The starting design is an 88-residue minibinder against a pierisin-like domain-containing protein from Streptomyces.

Target: MHPFSTTERVRVYTATSPVTELLVPARAIVAPARVFRGDSRDPSEIFLTGFRVRSDFTNTDLKEYGLRNAPSPWLGCSRRAREAACFPQRSRGTTWVYEIESPGIGIEMNRVIGINYVFRHEQEIVFVHDVPPSRIVRAERWSWGTPTGRVAAHHLREQATVPHAT

Starting design: MFNVRIEVDGKQAYLSKSDEDTFPYIEQQPEEEKKRLAKENGLEDLVERLEKVTSDEELEEVIQEILALMKKKGKHVIILVAERVEEQ

All structures and binding outcomes here are computed predictions, with nothing measured in an assay.

The binder's third strand lies alongside a target strand, where binder Ile79, Val81 and Glu83 form backbone hydrogen bonds with target Tyr13, Arg11 and Arg9, respectively. The binder's third helix also rests on target Tyr13, and a binder loop reaches target Arg27, Ile29 and Ala31. Every substitution is made in the binder, on the running best, which at first is the starting design.

## Trial 1: L80Q

Consider L80Q, which replaces a third-strand leucine lying against target Val12 and Ile105. Does it raise, lower or preserve predicted binding?

It lowers it, and the variant has no reliable placement on the target. A polar amide probably suits this hydrophobic patch less well than leucine does.

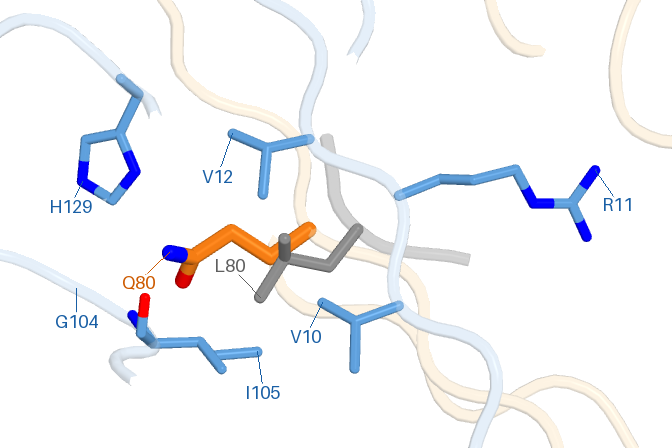
L80Q near target Val10, Val12 and Ile105, with the old side chain gray, the new one orange and target residues blue. Throughout, dashed lines are the polar contacts of just the one model drawn; the text follows the consensus of the predictions, so the two can differ.

## Trial 2: R84Q

Binder Arg84, on the third strand, touches target Thr6 and forms a salt bridge with target Glu8. Is the design expected to bind worse after R84Q than the running best does?

No, it is predicted to bind about the same, and the running best keeps Arg84. Gln84 meets target Glu8 through a backbone hydrogen bond, which suggests that the salt bridge is dispensable.

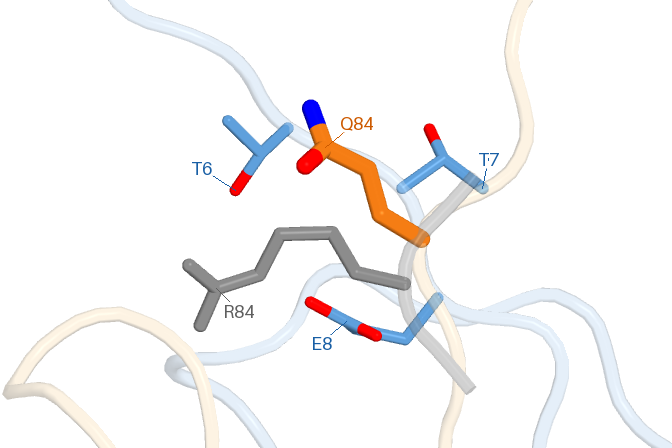
R84Q beside target Thr6, Thr7 and Glu8.

## Trial 3: F23W and L80R

F23W enlarges a loop residue touching target Ile29, while L80R replaces the leucine against target Val12 and Ile105. Does the variant retain, exceed or fall short of the running best's predicted binding?

It falls far short, and its position on the target becomes uncertain. Burying a charge among hydrophobic side chains is a plausible cause, though the tryptophan may contribute.

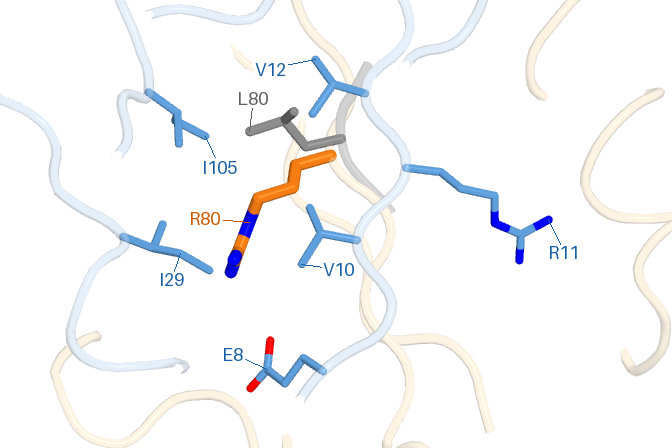
L80R among target Val10, Val12, Ile29 and Ile105.

## Trial 4: I79R

Binder Ile79 pairs its backbone with target Tyr13 and also rests against that residue. What does I79R do to the modelled interaction?

It loosens it greatly, leaving no dependable bound arrangement. Arginine can make the same backbone bonds, so the likely trouble is a long, charged side chain replacing compact hydrophobic cover for the tyrosine.

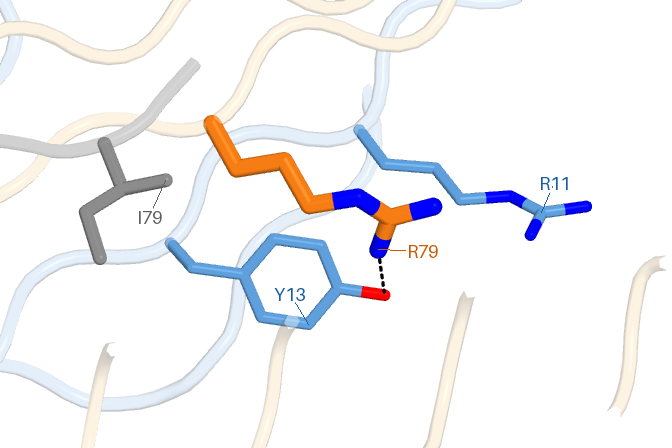
I79R beside target Arg11 and Tyr13.

## Trial 5: I63F and E83L

Binder Ile63, on the third helix, touches target Tyr13. Binder Glu83 pairs with the backbone of target Arg9 and forms salt bridges with target Arg9 and Arg11. Is predicted binding gained or reduced with I63F and E83L?

It is reduced, and the complex cannot be modelled with confidence. Phenylalanine may crowd the tyrosine, or leucine may sit poorly by the arginines, but this trial cannot separate the two.

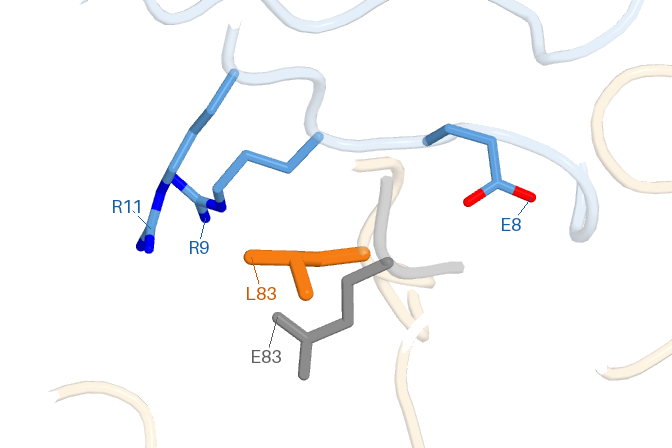
E83L near target Glu8, Arg9 and Arg11.

## Trial 6: R5Y and E83T

R5Y changes a first-strand residue touching target Ile105, and E83T replaces the glutamate bridging to target Arg9 and Arg11. Would you expect the pair to make a better or a worse binder?

The prediction is a better binder, and it becomes the running best. Tyr5 keeps the contact with target Ile105, while Thr83 only grazes the arginines. Binder Glu7 gains a hydrogen bond to the backbone of target Ile105, and binder Tyr25 gains one to target Arg111, although binder Asp56 and Arg84 lose their salt bridges. An aromatic ring may suit Ile105 better than arginine does, but this trial alone cannot assign the credit.

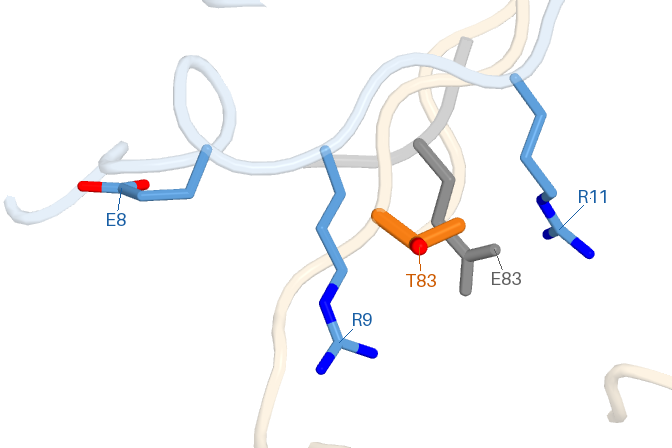
E83T near target Glu8, Arg9 and Arg11.

## Trial 7: I78H

Consider I78H, at a third-strand position nestled against target Val12, Ile105 and His129. Does it raise, lower or preserve predicted binding?

It lowers it sharply. His78 touches target Thr14 and His129 but leaves Val12 and Ile105, and binder Glu7 loses its hydrogen bond to the target backbone. The polar ring probably fits this largely hydrophobic spot poorly.

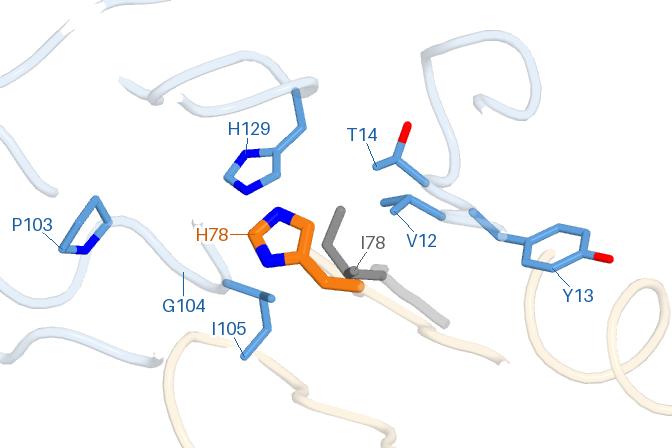
I78H among target Val12, Thr14, Ile105 and His129.

## Trial 8: P24A

Binder Pro24 sits in a loop and makes no lasting contact with the target. Is the design expected to bind worse after P24A than the running best does?

No, it is predicted to bind far better, and P24A joins R5Y and E83T in the running best. Ala24 makes no lasting contact either, so direct contacts do not explain the gain. Elsewhere, binder Glu7 trades its hydrogen bond for a salt bridge with target Arg135, and binder Ile26 and Glu60 settle against target Ala31 and Tyr13, respectively. Removing proline's backbone constraint may let the binder seat itself differently.

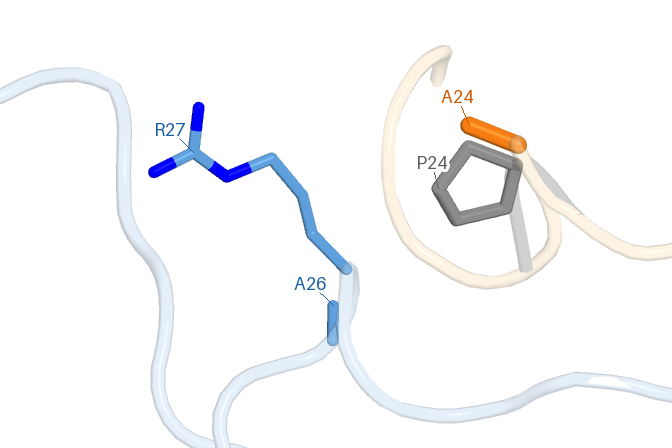
P24A with target Ala26 and Arg27.

## Trial 9: Y5R

Binder Tyr5 lies against target Ile105, and Y5R restores the starting residue. Does this variant retain, exceed or fall short of the running best's computed binding?

It falls short by a wide margin. Arg5 still touches Ile105, but the salt bridge from binder Glu7 to target Arg135 disappears. This isolates tyrosine as the preferred residue in this design, perhaps because it covers Ile105 without adding a positive charge near that bridge.

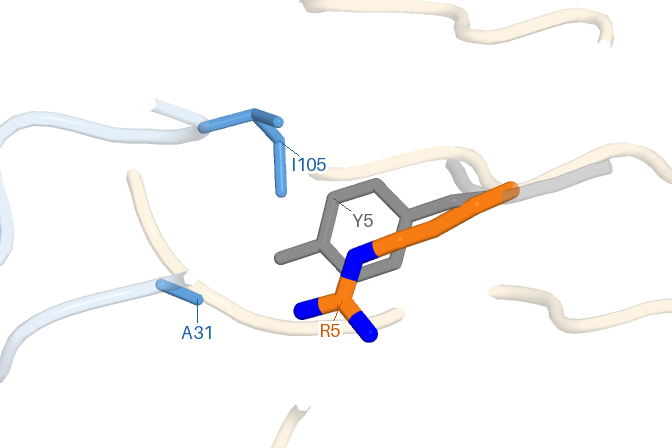
Y5R with target Ala31 and Ile105.

## Trial 10: I78M

In the running best, binder Ile78 rests on target His129. What does I78M do to the modelled interaction?

It loosens it. Met78 reaches target Val12, Thr14, Gly104 and Ile105 as well as His129, yet binder Glu7 loses its salt bridge with target Arg135. Taken with I78H, this suggests that isoleucine's compact, branched shape matters more than wider contact.

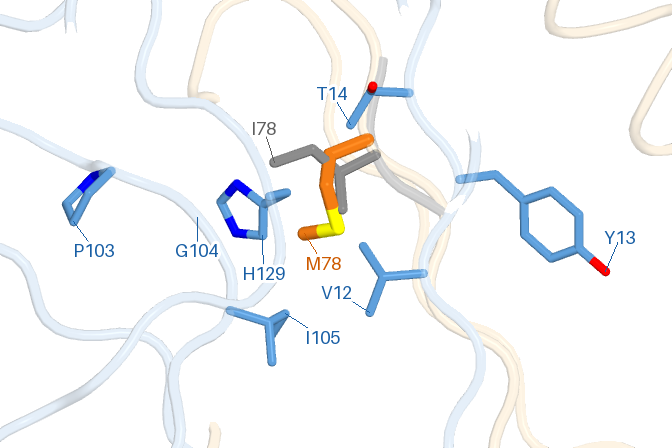
I78M among target Val12, Thr14, Gly104, Ile105 and His129.

## Trial 11: Y25D

Binder Tyr25, in the loop, leans on target Arg27 and Arg111. Is predicted binding gained or reduced with Y25D?

It is greatly reduced. Despite its negative charge, Asp25 pairs with neither arginine and touches target Val30 instead, and binder Glu7 again loses its salt bridge. Aspartate is probably too short to replace a broad ring against the arginines.

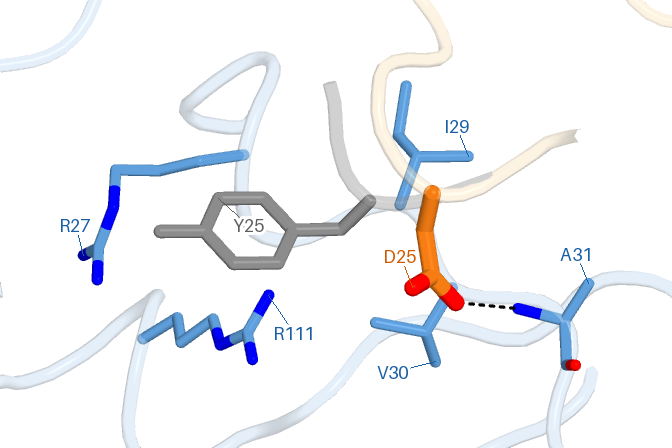
Y25D near target Arg27, Val30 and Arg111.

## Trial 12: L67Y

Binder Leu67, on the third helix, contacts target Tyr13 and Thr14. Would you judge that L67Y makes a better or a worse binder?

The prediction is a much worse binder. Tyr67 forms hydrogen bonds to the backbone of target Thr14 and Ala15 but gives up the contact with Tyr13. The new bonds apparently cannot make up for leucine's hydrophobic fit.

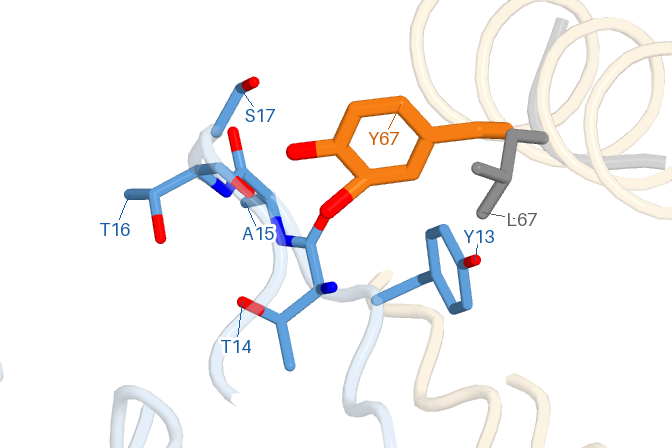
L67Y beside target Tyr13, Thr14 and Ala15.

## Trial 13: Y5F and A82L

Consider Y5F, which removes the hydroxyl from the ring touching target Ile105, together with A82L, which enlarges a third-strand residue touching target Glu8. Does the pair raise, lower or preserve predicted binding?

It lowers it greatly. Phe5 stays on Ile105, Leu82 meets target Val10 and Ile29, and binder Thr22 loses its hydrogen bond to target Glu8. Either the missing hydroxyl or the added bulk could be responsible.

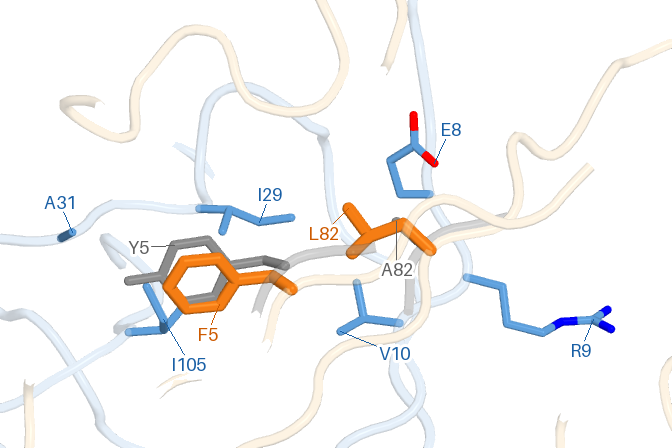
A82L and Y5F with target Glu8, Val10, Ile29 and Ile105.

## Trial 14: L80F

Binder Leu80 now sits against target Val10, Val12 and Ile105. Is the design expected to bind worse after L80F than the running best does?

Yes, it is predicted to bind worse. Phe80 keeps those neighbours and adds target Ile29, so the contacts alone do not explain the drop. Given the earlier variants here, the patch seems to favor leucine's shape as well as its hydrophobicity.

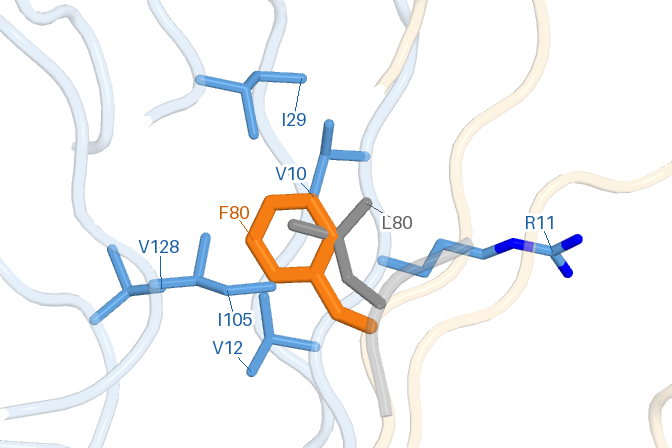
L80F among target Val10, Val12, Ile29 and Ile105.

## Trial 15: I79E and V81A

Binder Ile79 and Val81 pair with the backbone of target Tyr13 and Arg11, respectively, and both lie against Tyr13. With I79E and V81A, does the variant retain, exceed or fall short of the running best's predicted binding?

It falls far short, and no trustworthy complex emerges. Adding a charge and shortening the neighbouring side chain probably strips hydrophobic cover from the tyrosine, though neither substitution is tested alone.

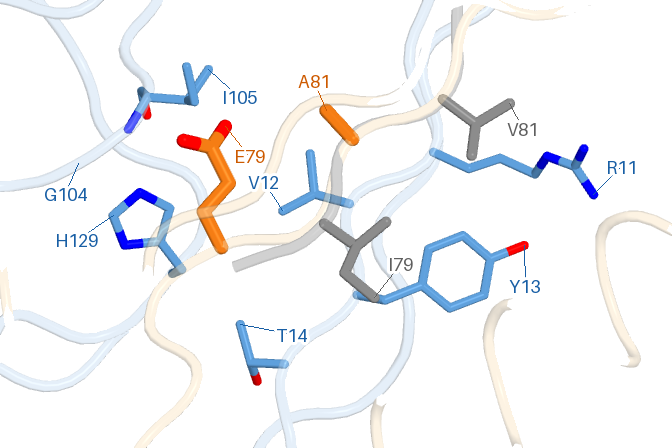
I79E and V81A, laid onto the earlier design's pose, beside target Arg11, Val12 and Tyr13.

## The resulting design

The best design overall comes from trial 8 and carries R5Y, P24A and E83T. It is predicted to bind far better than the starting design, and its interface is modelled with confidence.

Final design: MFNVYIEVDGKQAYLSKSDEDTFAYIEQQPEEEKKRLAKENGLEDLVERLEKVTSDEELEEVIQEILALMKKKGKHVIILVATRVEEQ

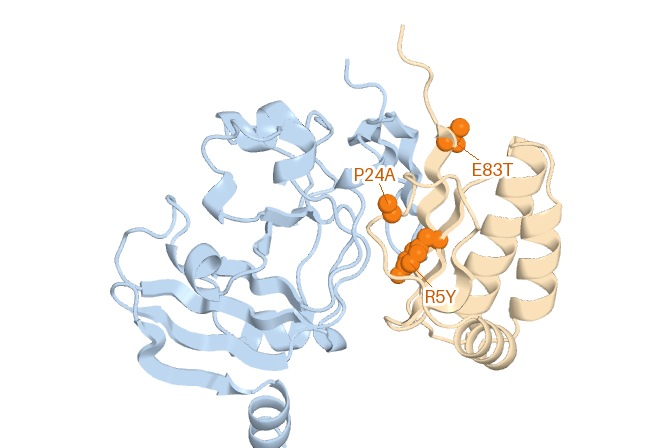
The whole final complex, with the target pale blue, the binder pale orange and the side chains changed by R5Y, P24A and E83T as orange spheres.

## What this target wants

The predictions favor a binder that pairs its backbone with target Thr7, Arg9, Arg11 and Tyr13 and surrounds that pairing with closely fitting aliphatic side chains. Binder Ile79 and Val81, with Ile63 and Leu67 on the helix, cover target Tyr13. Binder Leu80 meets target Val10, Val12 and Ile105, and binder Ile78 meets target His129.

They also favor tyrosine over arginine at binder position 5, against target Ile105, tyrosine over aspartate at position 25, against target Arg27 and Arg111, and alanine over proline at position 24. The salt bridge from binder Glu7 to target Arg135 accompanies the best design but is never tested directly, while those from binder positions 83 and 84 appear dispensable.

The predictions argue against polar or charged side chains at binder positions 78 to 80, and against longer or bulkier ones at 67, 78 and 80, even when they reach more of the target.